# Nanobody substitutions against a clan AA aspartic protease

The target is a clan AA aspartic protease from the TACK group, possibly a single domain of it.

Target sequence: MLKLKIRVCKESRCAEVLGIANSGFIGEEPEILLPQNIVRFVLGEEFSTILVERVLADGSKILMPKSVEVLDVYAVAEDRVVGPVQSHAYVSSGGLTLLNDKLLSGLRISIIDPGEGLWCFRDELGLKVRKGY

Starting nanobody, numbered sequentially: QVQLVESGGGLVQAGGSLRLSCAASGRTSSIFYMGWFRQAPGKERDIVAAIEIIIGSTYYADSVKGRFTISRDNAKNTVYLQMNSLKPEDTAVYYCNALVGGPGPYGWDLSWGQGTQVTVSS

Predicted starting complex, target first:
């Protein structure tokens, strides 16, 4: 499992969380799944959502709440911060944070060994290996 | 646990109206939205309408926009589906549902009512 330190911001309101990078979360634009309390802190207590239909693995359908506003998302490493990437947030009732493929691409994340949690930034390929959390 | 009890289904002629009700009980503070899905014979269960608890934002399937209205009485933890200008293609079992916090995918679970039959005759 690859976990990355992520900073999410709207204007001056920021929070840091650990996000799972290799969850199979995919989409057509940068998206992040965030805990509801984090979204409320960053976007405000009464943030606006739309409900987006998703099909679960068993074929059943669910409406997932997705933020109307975008967040600024950063990848935070020990020695550098990469971003922002503007991303909508899907809301989770638990503590789970997932990064979709388009967000990872925008943050220039290269996954080297997802089982061992090894990764780097795209400009570090062949030069540096980082360990996730 | 959230429990959902539906009422208001029945038989109606095309062009008529029905009002469905769904009362929620139990751990209602964990509800993010309540809504209605429907399932016609041989079809998948499809979304009809939903209302978000805090903001009151509504969602409608394109096939029901302008004809159906979802509303909520927060004091009673009850949602209503006013169905007007009913058509034979609206014939289905209508299920109340709630999106609640739980162990399911993305930290959400769906809670479902038992369903109520709506039949629209031509």

All structures and binding effects are computed estimates that have not been tested experimentally.

## Y33N

Binder Y33, in CDR1, packs against target L51 and L63 and hydrogen-bonds to the L63 backbone. With Y33N, the predicted hold on the target is looser than that of the starting design. No reliable binding pose emerges, perhaps because a short, polar asparagine cannot cover the leucines. The starting design stays.

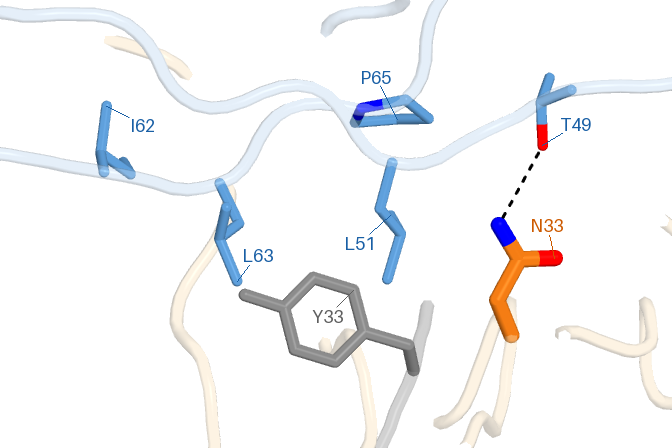
Y33N near target L51 and L63, with the old side chain gray, the new one orange and target residues blue. In every panel, a dashed line is a polar contact in that particular model; the text goes by what most predictions agree on, which may be fewer bonds.

## E52L

Binder E52, in CDR2, has no consistent target contact. E52L is a predicted loss for binding. The mutant's placement is uncertain, and the contacts do not explain the loss. The starting design remains the best design so far.

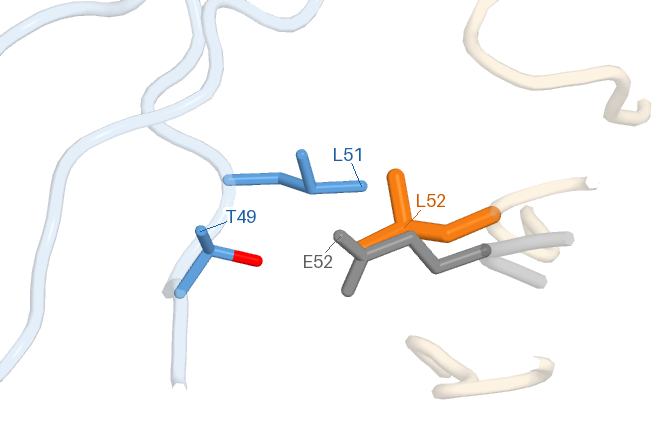
E52L with target T49 and L51.

## L99W, P105I and G107N

In the binder's CDR3, L99 rests on target I62, P105 touches L56, and the G107 backbone hydrogen-bonds to S93. The L99W/P105I/G107N mutant is predicted to lower affinity. It has no dependable pose and is dropped. Added bulk may disturb the loop, but no single substitution can be blamed.

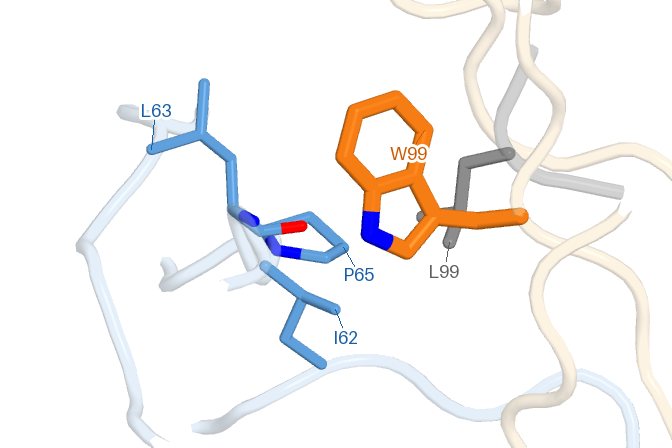
L99W with target I62, L63 and P65.

## Y106W

Binder Y106, in CDR3, lies against target L33, M64 and L98, and its backbone hydrogen-bonds to S92. Y106W renders the binder more potent at binding in the prediction. Tryptophan keeps these contacts and also reaches target F25 and Y90, while binder S57 gains a hydrogen bond to the target's T49 backbone. The larger ring probably fills this hydrophobic site more completely. Y106W is carried forward.

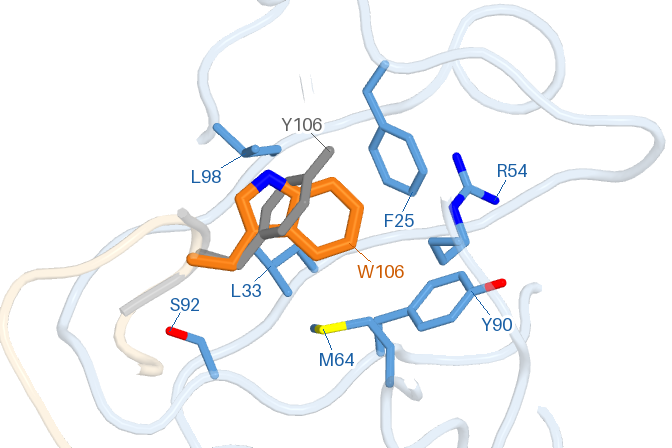
Y106W among target F25, L33, M64, Y90 and L98.

## G102L

Binder G102, in CDR3, only grazes target S93. Changing it to leucine leaves the predicted hold far looser than that of the best design so far. The model cannot place the mutant reliably. With so little contact to lose, the cause may be loop shape, since glycine allows backbone angles that leucine disfavors. G102 stays.

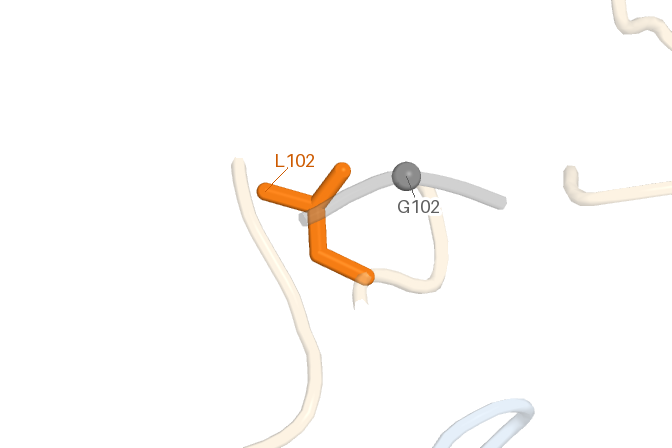
G102L, with no target residue close enough to be drawn.

## Y33N on the Y106W design

Binder Y33 still covers target L51 and L63 and bonds to the L63 backbone. Here Y33N is a large predicted loss for binding. Again no reliable pose forms, suggesting that W106 cannot compensate for losing this tyrosine. Y33 is retained.

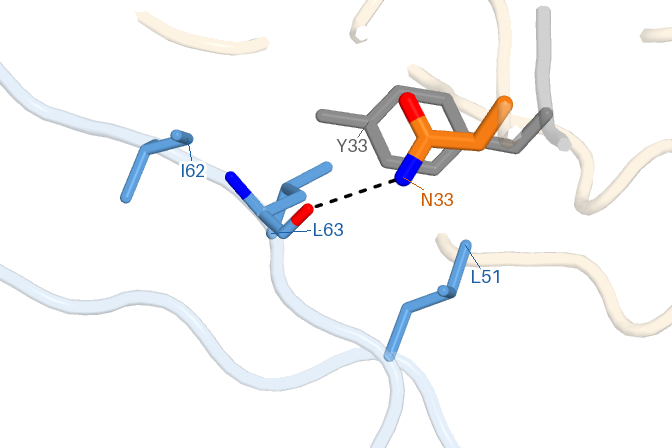
Y33N beside target L51, I62 and L63.

## Y33V, G102L and G107S

Binder Y33 contacts target L51 and L63, G102 skims S93, and the G107 backbone bonds to S93. The Y33V/G102L/G107S mutant is classed as strongly affinity-lowering in the prediction. It lacks a trustworthy pose and is discarded. G102L is already very damaging alone, so this says little about valine at 33 or serine at 107.

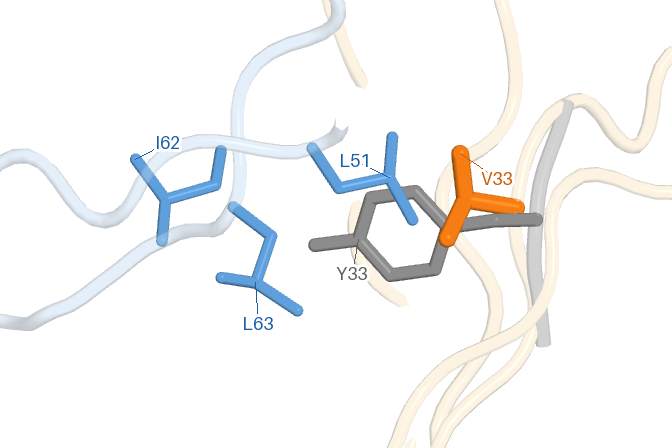
Y33V laid onto the earlier design's pose, with target L51, I62 and L63.

## F32W

In the best design so far, binder F32 of CDR1 packs against target P65. F32W renders the binder far more potent at binding, as modeled. Tryptophan touches target Q36, F47 and V91 as well as P65, and its broader ring probably bridges these surfaces better. Elsewhere, binder I47 gains contact with target K61, binder E52 meets target T49 and L51, and binder I55 leaves target E46. F32W joins Y106W.

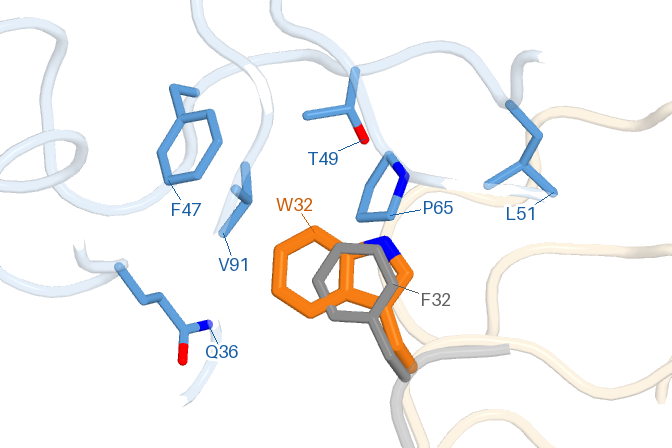
F32W with target Q36, F47, P65 and V91.

## I55V, Y59F and P105Y

In CDR2, binder I55 touches target S48, while Y59 packs against L51 and L63 and hydrogen-bonds to E53. In CDR3, binder P105 rests on target L56. With I55V, Y59F and P105Y together, the predicted hold is tighter.

V55 only brushes target F47 and T49. F59 keeps the leucine contacts without the hydrogen bond, and Y105 spreads across target L56, I62 and M64. Binder E52 loses its packing against target T49, W106 its backbone bond to S93, and W108 its contact with P65. Wider hydrophobic coverage by Y105 may outweigh these losses, although its contribution is not isolated. All three substitutions are carried forward.

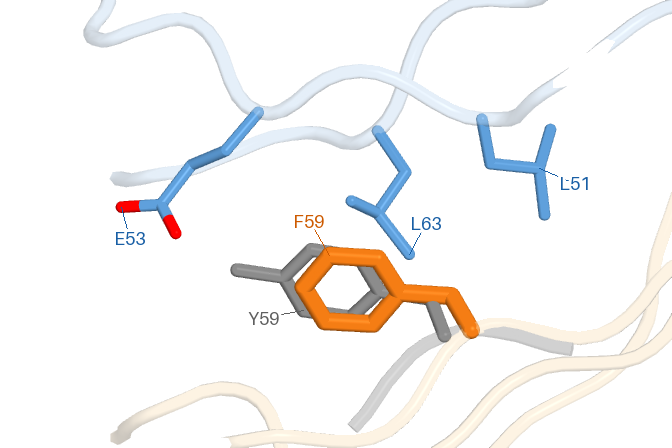
Y59F with target L51, E53 and L63.

## S57G

Binder S57, in CDR2, hydrogen-bonds to the backbone of target T49. S57G is predicted to be roughly binding-neutral. Glycine makes no lasting contact, so the bond seems to add little, perhaps because water is a comparable partner. The best design so far keeps S57.

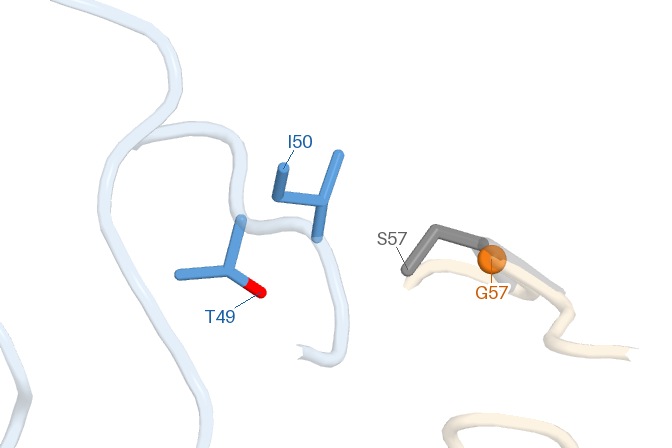
S57G beside target T49 and I50.

## F59Y, W106F and L110D

Binder F59 covers target L51 and L63. Binder W106 sits among target F25, L33, R54, M64, Y90 and L98, with a backbone bond to S92, and binder L110 of CDR3 touches target I62. The F59Y/W106F/L110D mutant is predicted to lower affinity sharply. No dependable pose is found, and it is set aside. F59Y restores a residue tolerated earlier, so the smaller ring at 106 or the charge beside target I62 is a likelier cause, though neither is tested alone.

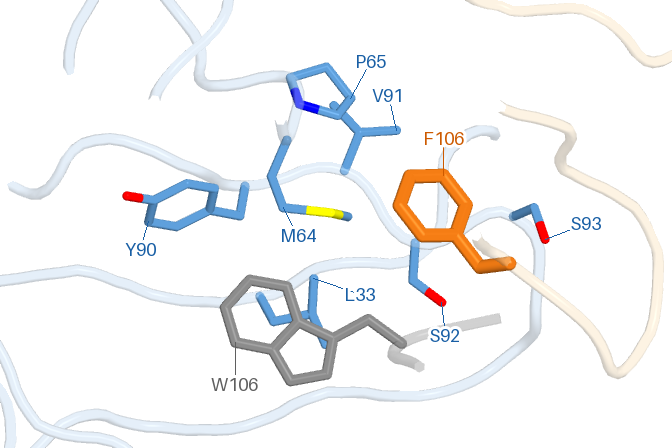
W106F laid onto the earlier design's pose, with target L33, M64, Y90 and S92.

## G107S

The backbone of binder G107 hydrogen-bonds to target S93, in a loop. G107S renders the binder far less potent at binding in the model. Its pose is unresolved. Even a small side chain may crowd this spot or bend the backbone between binder W106 and W108, which would also fit the earlier mutants carrying asparagine or serine here. G107 stays.

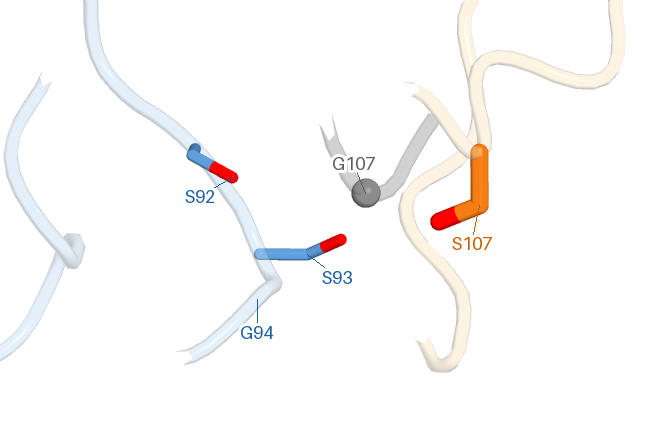
G107S with target S92, S93 and G94.

## Y105R

Binder Y105 lies across target L56, I62 and M64. Changing it to arginine makes the predicted hold far looser. R105 makes only glancing contact with L56, while binder F37 loses target K61 and binder W108 loses target M64. A flexible, charged side chain probably suits this nonpolar patch poorly compared with a ring. Y105 is kept.

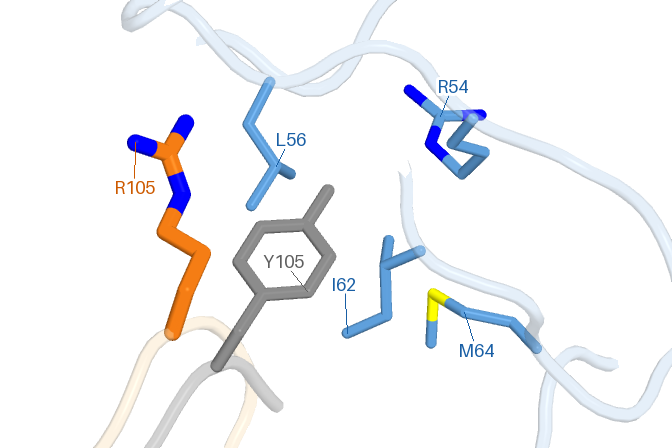
Y105R with target R54, L56, I62 and M64.

## E52W, F59G and L99F

Binder E52 now hydrogen-bonds to target T49 and touches L51. Binder F59 covers target L51 and L63, and binder L99 meets target I62. E52W/F59G/L99F is a large predicted loss for binding. The mutant cannot be placed with confidence and is dropped. Removing the ring at 59 may uncover the leucines, and the new rings may crowd their neighbors, but these effects cannot be separated.

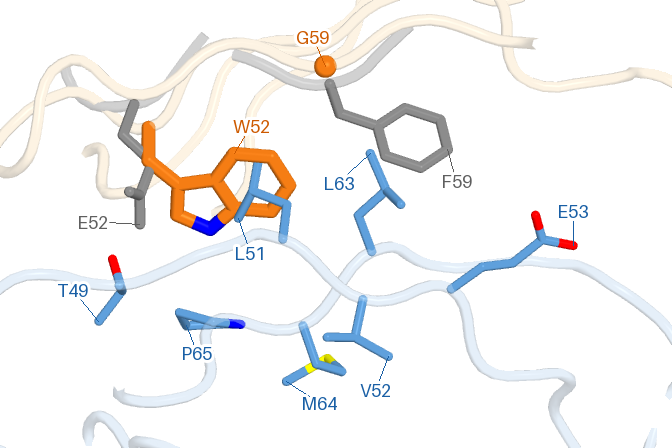
E52W and F59G laid onto the earlier design's pose, with target T49, L51, E53 and L63.

## W108Y

Binder W108, in CDR3, packs against target M64, V91, S92 and S93 and hydrogen-bonds to the V91 backbone. W108Y is classed as strongly affinity-lowering by the model. Tyrosine preserves the hydrogen bond but no longer packs against V91, and binder F59 loses target L51. The bond alone appears insufficient without tryptophan's broad face. W108 stays.

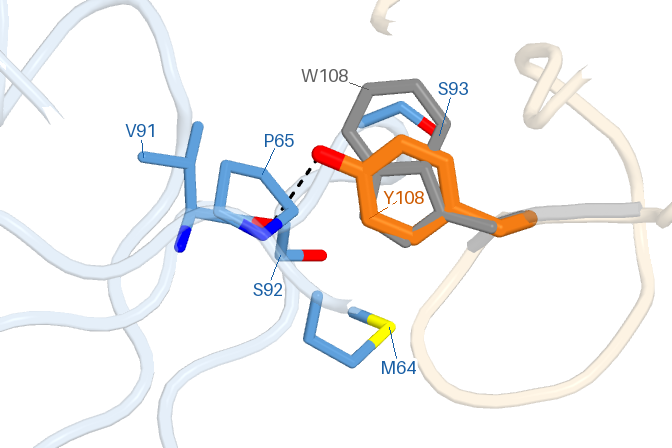
W108Y with target M64, V91, S92 and S93.

## The resulting design

The best design overall carries F32W, I55V, Y59F, P105Y and Y106W. Its interface is modeled with confidence, and it is predicted to bind far better than the starting nanobody.

Final sequence: QVQLVESGGGLVQAGGSLRLSCAASGRTSSIWYMGWFRQAPGKERDIVAAIEIIVGSTFYADSVKGRFTISRDNAKNTVYLQMNSLKPEDTAVYYCNALVGGPGYWGWDLSWGQGTQVTVSS

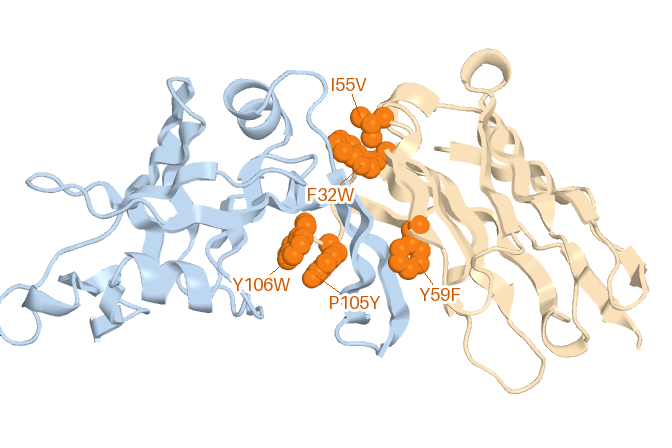
The final complex, with the target pale blue, the binder pale orange and side chains that differ from the start as orange spheres.

## What this target wants from a binder

The predictions favor broad aromatic side chains on the target's largely hydrophobic strands. Tryptophan is preferred at binder 32 against target Q36, P65 and V91, at 106 against F25, L33, M64, Y90 and L98, and at 108 against M64 and V91–S93. Binder Y33 and a ring at 59 cover target L51 and L63, and binder Y105 spans target L56, I62 and M64.

Around this core, the favored design keeps binder L99 and L110 against target I62, a salt bridge from framework D46 to target K61, and binder E52 bonded to target T49. The hydrogen bond from binder S57 appears dispensable.

The predictions argue against shrinking the binder's aromatics at 33 or 108, placing arginine at 105, or putting leucine at 52. They also favor leaving binder G102 and G107 as glycine, probably so that CDR3 can hold its rings against the target.